# Designing a nanobody against a Tail Collar domain protein

Target, a Tail Collar domain protein from Pseudomonadota: MDPILGMIALFSFPFQMEGWAPCDGRLLPIMQYQALYSLMGTTYGGDGQSTFGIPKMAAPAQGMSYQIALNGVYPQRA

Starting nanobody (the binder), numbered sequentially along the chain: QVQLVESGGGLVQPGGSLRLSCVASGFTSRNALMNWFRQAPGKEREFVAGVVLSRGSTYYADSVKGRFTVSRDDAKNTVYLQMNSLKPEDTGVYYCKRYDLSTNPSLWGQGTQVTVSS

The predicted pose of the binder on its target:
Amino acid sequence: MDPILGMIALFSFPFQMEGWAPCDGRLLPIMQYQALYSLMGTTYGGDGQSTFGIPKMAAPAQGMSYQIALNGVYPQRA
Amino acid sequence: QVQLVESGGGLVQPGGSLRLSCVASGFTSRNALMNWFRQAPGKEREFVAGVVLSRGSTYYADSVKGRFTVSRDDAKNTVYLQMNSLKPEDTGVYYCKRYDLSTNPSLWGQGTQVTVSS
Repeated sequence: MDPILGMIALFSFPFQMEGWAPCDGRLLPIMQYQALYSLMGTTYGGDGQSTFGIPKMAAPAQGMSYQIALNGVYPQRA
Repeated sequence: QVQLVESGGGLVQPGGSLRLSCVASGFTSRNALMNWFRQAPGKEREFVAGVVLSRGSTYYADSVKGRFTVSRDDAKNTVYLQMNSLKPEDTGVYYCKRYDLSTNPSLWGQGTQVTVSS
């Protein structure tokens, strides 16, 4: 089952899943992640020309991680 | 046969305006992004503005917000970039790029030159 692009989920492990990124506030290149950028813009940082940021979210417990889906089904707006 | 063709570039004085067009042909799906990128001499290609074709929502680089506007004419399969209050740093070759949201292939147009000279 494919995720929804840009969904954020909490996982019970600290390692990064393939196709996801930890919500650690890092910058991503727009050229590579255009679809995600079209949803988020520079809401979480970046220069909006080459880079944009993802949320920074502390995990609620040791050994857990919040991660954002870098790929997936493009969400529909109501 | 799929194709993107940009037009509308030219020479303009600072503070002037131009409207670029990107005509898309041969595509069967509207589940795509249409993005504008630009490349100044000696620099990497950078994002300018874009639109989600299926719903019309637009998004912009911070450097062009309030000055540039993306619009569409779906009957003509055309996306426009209205560029107002042009500055010398806006000089470059402007490319449209279509990114297919279902299959992930992308296609670049040939580009159109915009020159803003003081």

All structures and outcomes described here are computed predictions, and none has been measured experimentally.

## Trial 1

Asn35His + Val52Leu + Tyr99Val + Leu101Ile, spanning the binder's three complementarity-determining regions (CDRs), was predicted to be deleterious. Neither this variant nor the starting design could be placed reliably on the target, so contacts offered no explanation. The starting design remained the current lead.

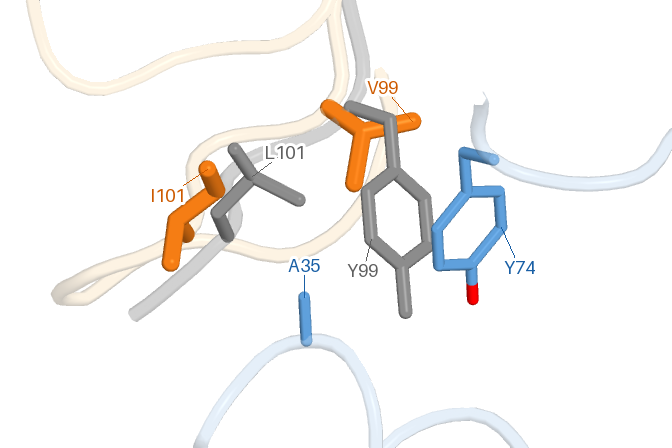
Leu101Ile and Tyr99Val with target Ala35 and Tyr74, the old binder overlaid on the new pose; old side chains are gray, new ones orange and target residues blue. Each close-up shows one of several predicted models, with close polar atoms joined by dashes; the text goes by what most predictions agree on, which may be fewer bonds.

## Trial 2

With Tyr59Ser + Leu101Phe, the nanobody was predicted to bind worse. The mutations removed an aromatic ring from CDR2 and added one to CDR3, but the binding mode stayed uncertain and the cause unclear. Neither was kept.

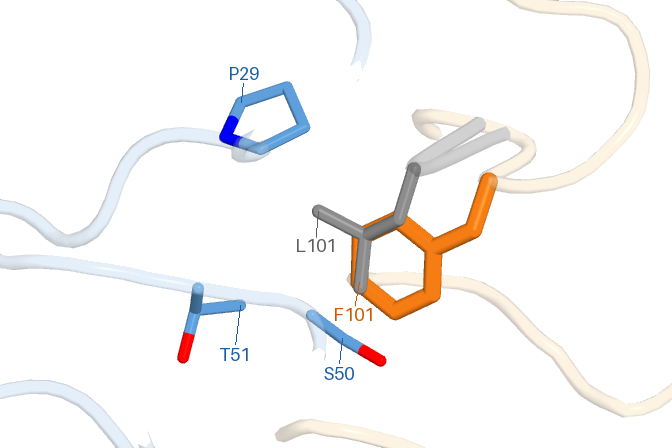
Leu101Phe with target Pro29, Ser50 and Thr51, the old binder overlaid on the new pose.

## Trial 3

Arg30Asn + Lys97Val was predicted to be beneficial and became the current lead. A defined binding mode emerged, although Asn30 in CDR1 made no consistent target contact and Val97 in CDR3 only grazed target Gln34. Removing positive charge or altering loop shape may have helped other residues engage, but the two mutations could not be separated.

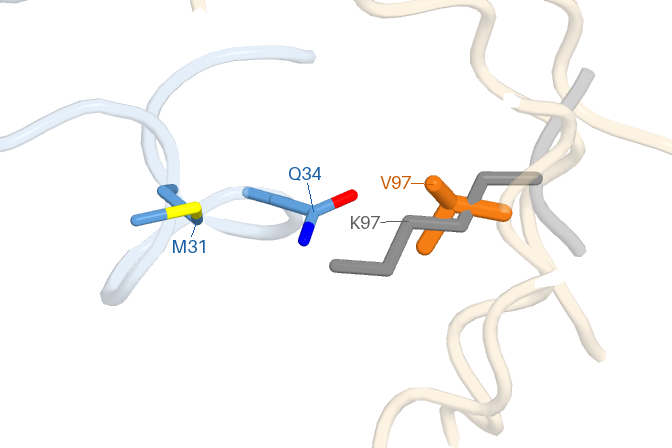
Lys97Val with target Met31 and Gln34.

## Trial 4

Leu33Thr + Ser106Gln was predicted to be strongly deleterious and was discarded. In the current lead, Leu33 of CDR1 rested against a helical patch formed by target Gln34, Ala35 and Ser38, while Ser106 of CDR3 hydrogen-bonded to target Gln34. The variant had no reliable placement. Threonine may have covered the patch poorly, or glutamine may have been too long for the hydrogen bond.

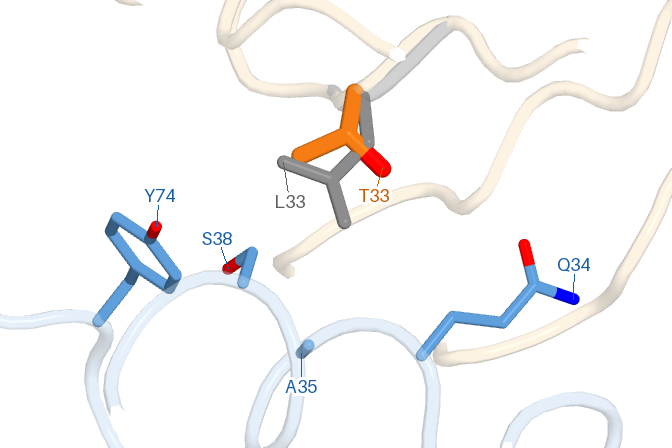
Leu33Thr with target Gln34, Ala35, Ser38 and Tyr74, the variant overlaid on the earlier pose.

## Trial 5

The CDR3 pair Tyr99Trp + Leu101Ile was predicted to bind much worse, leaving the current lead unchanged. Tyr99 had lain against target Gln34 and Ala35, and Leu101 against target Ala35 and Tyr74. No convincing complex remained. A larger ring and a branch nearer the backbone both preserve hydrophobicity, so the loss suggested that shape mattered around target Ala35.

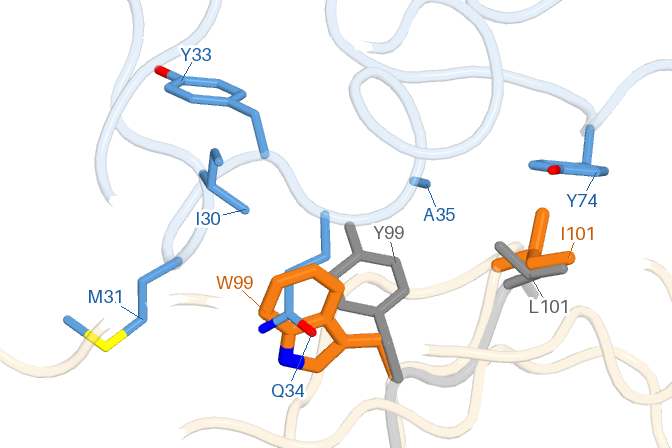
Tyr99Trp and Leu101Ile with target Gln34, Ala35 and Tyr74, the variant overlaid on the earlier pose.

## Trial 6

Tyr59Phe + Tyr99Arg was predicted to be deleterious and was not retained. The binder shifted: CDR2 position 59 left target Ser38 for target Ile30, Met31 and Gln34, and Arg99 only brushed target Ala35, where tyrosine had fitted closely.

Leu33 also lost target Ser38, while framework residues Phe37 and Glu46 lost target Ile30 and Gln49, respectively. The new contacts apparently did not compensate for these losses.

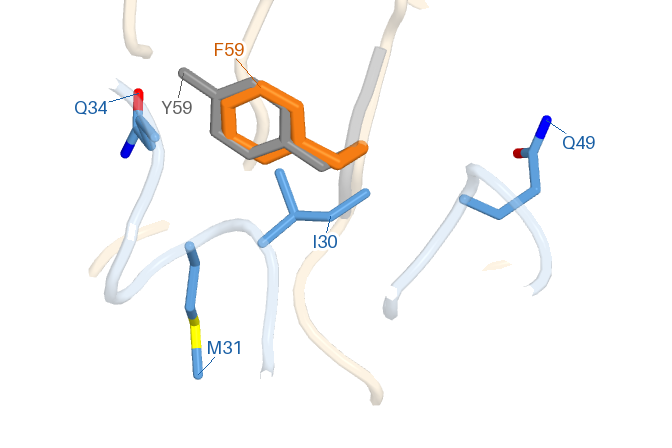
Tyr59Phe with target Ile30, Met31, Gln34 and Gln49, the old binder overlaid on the new pose.

## Trial 7

Much worse binding was predicted for Leu33Ser + Val52Leu + Arg55Ser + Tyr99Phe, and the set was dropped. In CDR2, Val52 had contacted target Tyr74, and Arg55 had lain against the like-charged target Arg77. Serine would remove that repulsion, yet the variant had no dependable binding mode. Disturbing Leu33 and Tyr99 over target Gln34 and Ala35, or enlarging Val52, may have outweighed any relief.

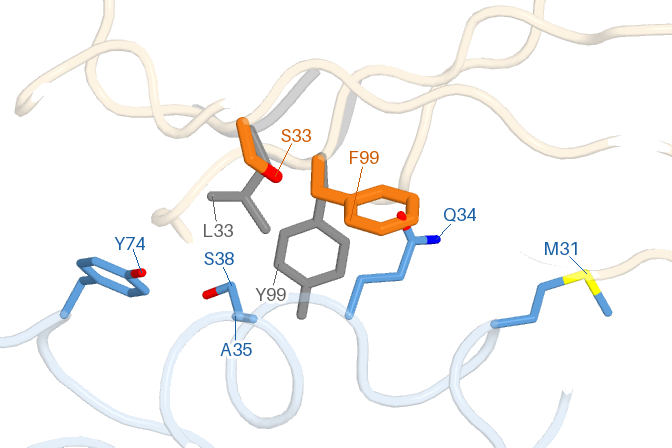
Leu33Ser and Tyr99Phe with target Gln34, Ala35 and Ser38, the variant overlaid on the earlier pose.

## Trial 8

Ser57Tyr + Leu101Phe was predicted to be strongly beneficial and gave a new current lead. Ser57 in CDR2 had lacked a stable partner, whereas Tyr57 lay against target Arg77, plausibly because an aromatic face suits arginine's flat, charged group. Phe101 kept leucine's contacts with target Ala35 and Tyr74, perhaps filling that space better.

Elsewhere, Ser54 gained a hydrogen bond to target Gln76 and Tyr59 reached target Tyr37, although Leu33 lost target Ser38. Leu101Phe had also appeared in the unfavorable pair of trial 2, so the credit belonged to this combination in this background.

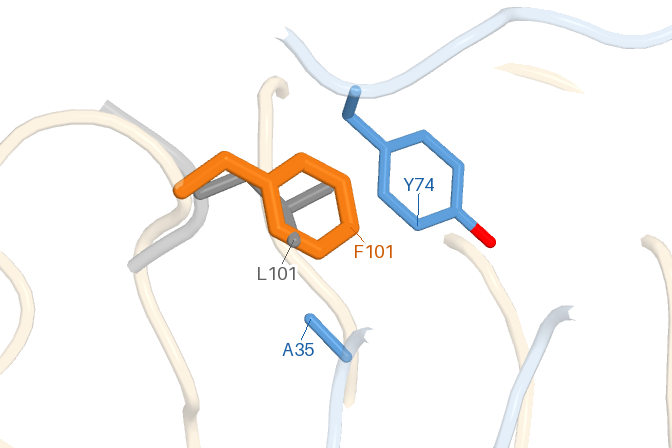
Leu101Phe with target Ala35 and Tyr74.

## Trial 9

For Asn30Ser + Arg55Lys + Val97Lys + Asn104Gly, the predicted effect was strongly deleterious, and none was adopted. Arg55 had hydrogen-bonded to the backbone of target Arg77, but Lys55 only skimmed target Gln76 and Arg77. In CDR3, positions 97 and 104 lost their slight contacts with target Gln34 and Asn71, respectively. Position 30 still had no steady partner.

Leu33 regained target Ser38, but Phe37 lost target Ile30 and Ser106 lost its hydrogen bond to target Gln34. Restoring Lys97 may have unsettled this region, consistent with trial 3.

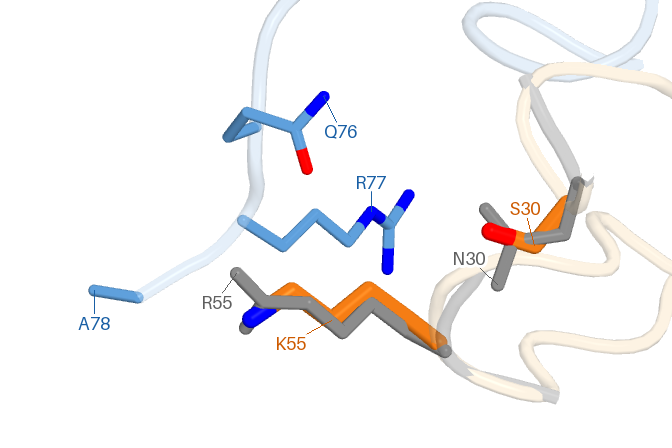
Arg55Lys and Asn30Ser with target Gln76, Arg77 and Ala78.

## Trial 10

Val52Trp + Tyr59Gln, both in CDR2, was predicted to bind far worse, so the current lead stood. Val52 had sat against target Tyr74, and Tyr59 against target Tyr37 and Ser38. The variant's position on the target was unresolved. Tryptophan may have overfilled a valine-sized space, while glutamine offered no ring to lay against the helix.

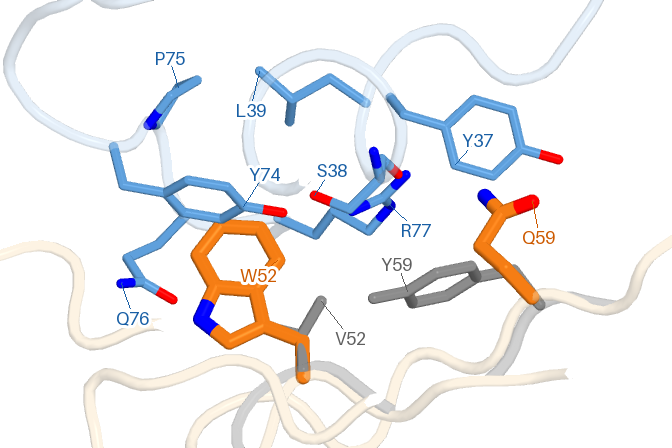
Tyr59Gln and Val52Trp with target Tyr37, Ser38 and Tyr74, the variant overlaid on the earlier pose.

## Trial 11

Leu33Asp + Tyr99Phe was predicted to be highly deleterious and was set aside. Both original side chains had covered target Gln34 and Ala35, and no credible complex formed after their replacement. Burying aspartate's charge against alanine would probably be costly. Loss of the tyrosine hydroxyl could also have contributed, since Tyr99Phe was never tested alone.

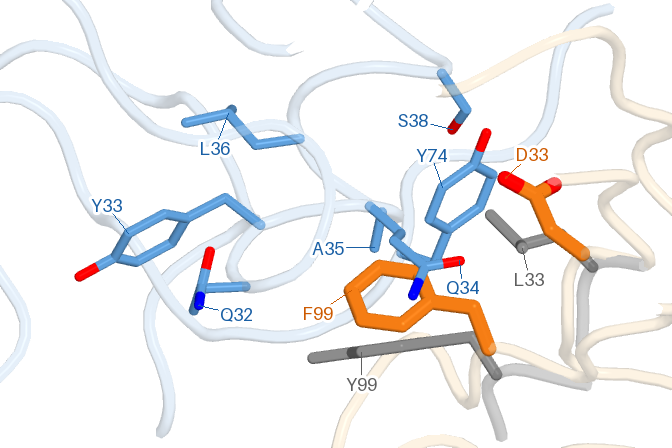
Tyr99Phe and Leu33Asp with target Gln34, Ala35 and Ser38, the variant overlaid on the earlier pose.

## Trial 12

The variant carrying Phe101His + Ser106Asp was predicted to bind much worse and was rejected. It docked differently. His101 only grazed target Tyr33, in place of phenylalanine's contacts with target Ala35 and Tyr74. Position 106 exchanged its hydrogen bond to target Gln34 for contact and a backbone hydrogen bond with target Gln16, plus a salt bridge to target Arg26. These attractive polar interactions apparently could not replace the original interface.

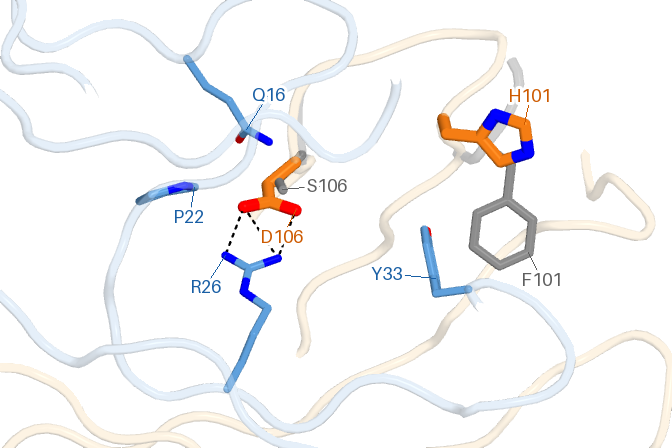
Ser106Asp and Phe101His with target Gln16, Arg26 and Tyr33, the old binder overlaid on the new pose.

## Trial 13

Ser54Arg + Arg55Lys + Tyr99His + Ser106Asn was predicted to bind better, and all four mutations entered the current lead. In CDR2, Arg54 traded serine's hydrogen bond for packing against target Gln76. Lys55 also lay against that glutamine and kept the hydrogen bond to the backbone of target Arg77, unlike in trial 9.

CDR3 loosened its hold: His99 only brushed target Ala35, and Asn106 replaced the hydrogen bond to target Gln34 with glancing contacts at target Met31 and Gln34. The long side chains around target Gln76 may have outweighed these losses, though no mutation was isolated.

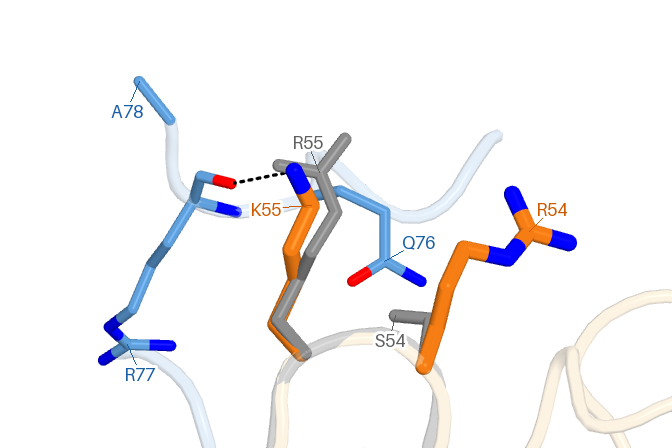
Arg55Lys and Ser54Arg with target Gln76, Arg77 and Ala78.

## Trial 14

Asn35Tyr + Val52Ser was predicted to be severely deleterious and was not carried forward. Asn35 in CDR1 had hydrogen-bonded to target Gln34, and Val52 had contacted target Tyr74. The variant lacked a well-defined binding mode. Tyrosine may have crowded a site suited to a small amide, while serine removed nonpolar surface from beside the target's ring.

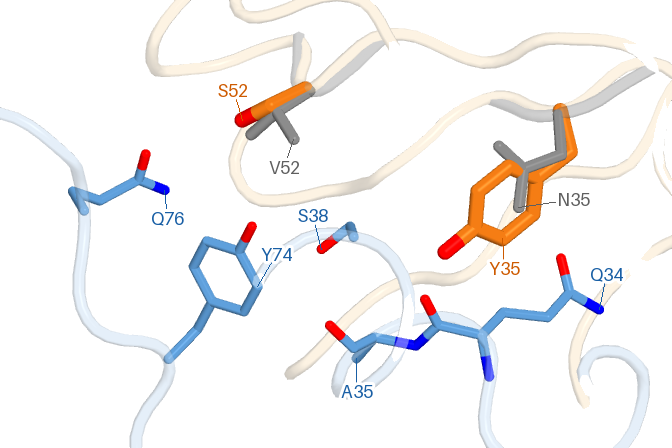
Asn35Tyr and Val52Ser with target Gln34 and Tyr74, the variant overlaid on the earlier pose.

## Trial 15

Far worse binding was predicted for Leu33Val + Tyr57Phe + Tyr59Leu + Phe101Ser, which left the current lead in place. The original residues had together covered target Gln34, Ala35, Tyr37, Ser38, Tyr74 and Arg77. Every replacement was smaller, and the variant could not be docked with confidence. Lost packing surface was a likely cause, but it could not be assigned to one position.

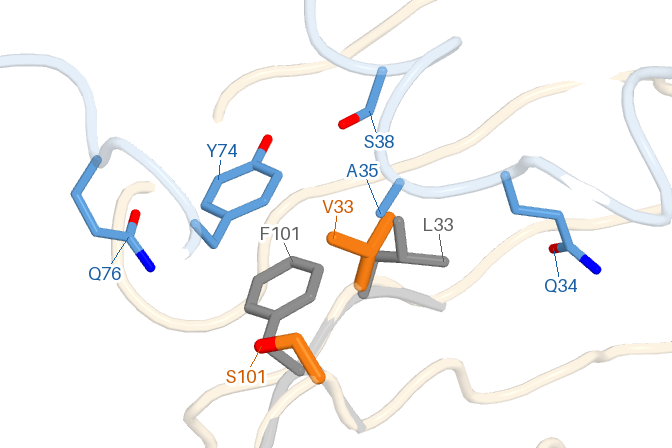
Leu33Val and Phe101Ser with target Gln34, Ala35 and Tyr74, the variant overlaid on the earlier pose.

## Trial 16

Leu33Lys + Tyr57Trp was predicted to be strongly deleterious and was discarded. Leu33 had contacted target Gln34 and Ala35, and Tyr57 had contacted target Arg77; the variant had no reliable placement. Tryptophan can pair well with arginine but may have been too bulky here. Alternatively, lysine may have spoiled the fit that leucine provided.

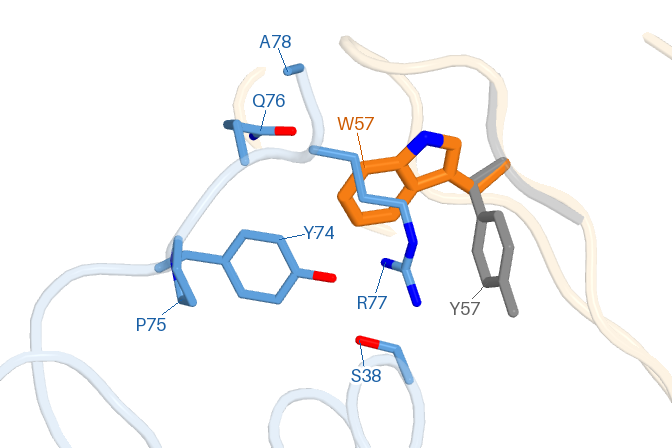
Tyr57Trp with target Tyr74, Gln76 and Arg77, the variant overlaid on the earlier pose.

## The final design

The best design came from trial 13 and carried Arg30Asn + Ser54Arg + Arg55Lys + Ser57Tyr + Lys97Val + Tyr99His + Leu101Phe + Ser106Asn. It was predicted to bind far better than the starting nanobody, with a confidently modelled interface.

Final sequence: QVQLVESGGGLVQPGGSLRLSCVASGFTSNNALMNWFRQAPGKEREFVAGVVLRKGYTYYADSVKGRFTVSRDDAKNTVYLQMNSLKPEDTGVYYCVRHDFSTNPNLWGQGTQVTVSS

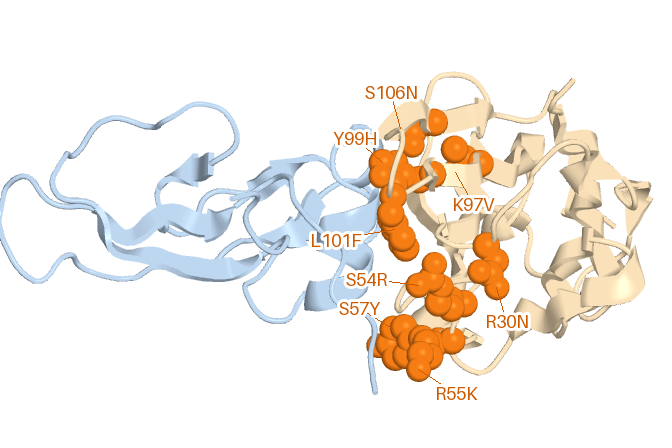
The final complex, with the target in pale blue, the binder in pale orange and side chains that differ from the start as orange spheres.

## What the predictions favor

On the target's helical surface, the predictions favored binder Leu33 against target Gln34 and Ala35, the small amide of Asn35 bonding to target Gln34, and aromatic Tyr59 against target Tyr37 and Ser38. Phe101 bridged target Ala35 and Tyr74, with compact, nonpolar Val52 also meeting that tyrosine.

Along the target's terminal loop, they favored the long side chains of binder Arg54 and Lys55 against target Gln76. Target Arg77 was met by the ring of Tyr57 and, at its backbone, by a hydrogen bond from Lys55.

The unmutated framework also contributed. Binder Phe37, Arg45, Phe47 and Trp108 together covered target Ile30 and Met31, while Glu46 and the Phe47 backbone hydrogen-bonded to target Gln49.

Because mutations always came in groups, the cautions are inferences. The predictions argued against smaller or charged residues at binder position 33, resizing Val52, a bulky residue at 35, replacing Tyr59, polar residues at 101 and lysine at 97. Positions 99 and 106 tolerated lighter contacts with histidine and asparagine, although other replacements there occurred only in unfavorable variants. Overall, the predictions favored close-fitting nonpolar and aromatic side chains around target Ala35 and Tyr74, supported by well-placed hydrogen bonds.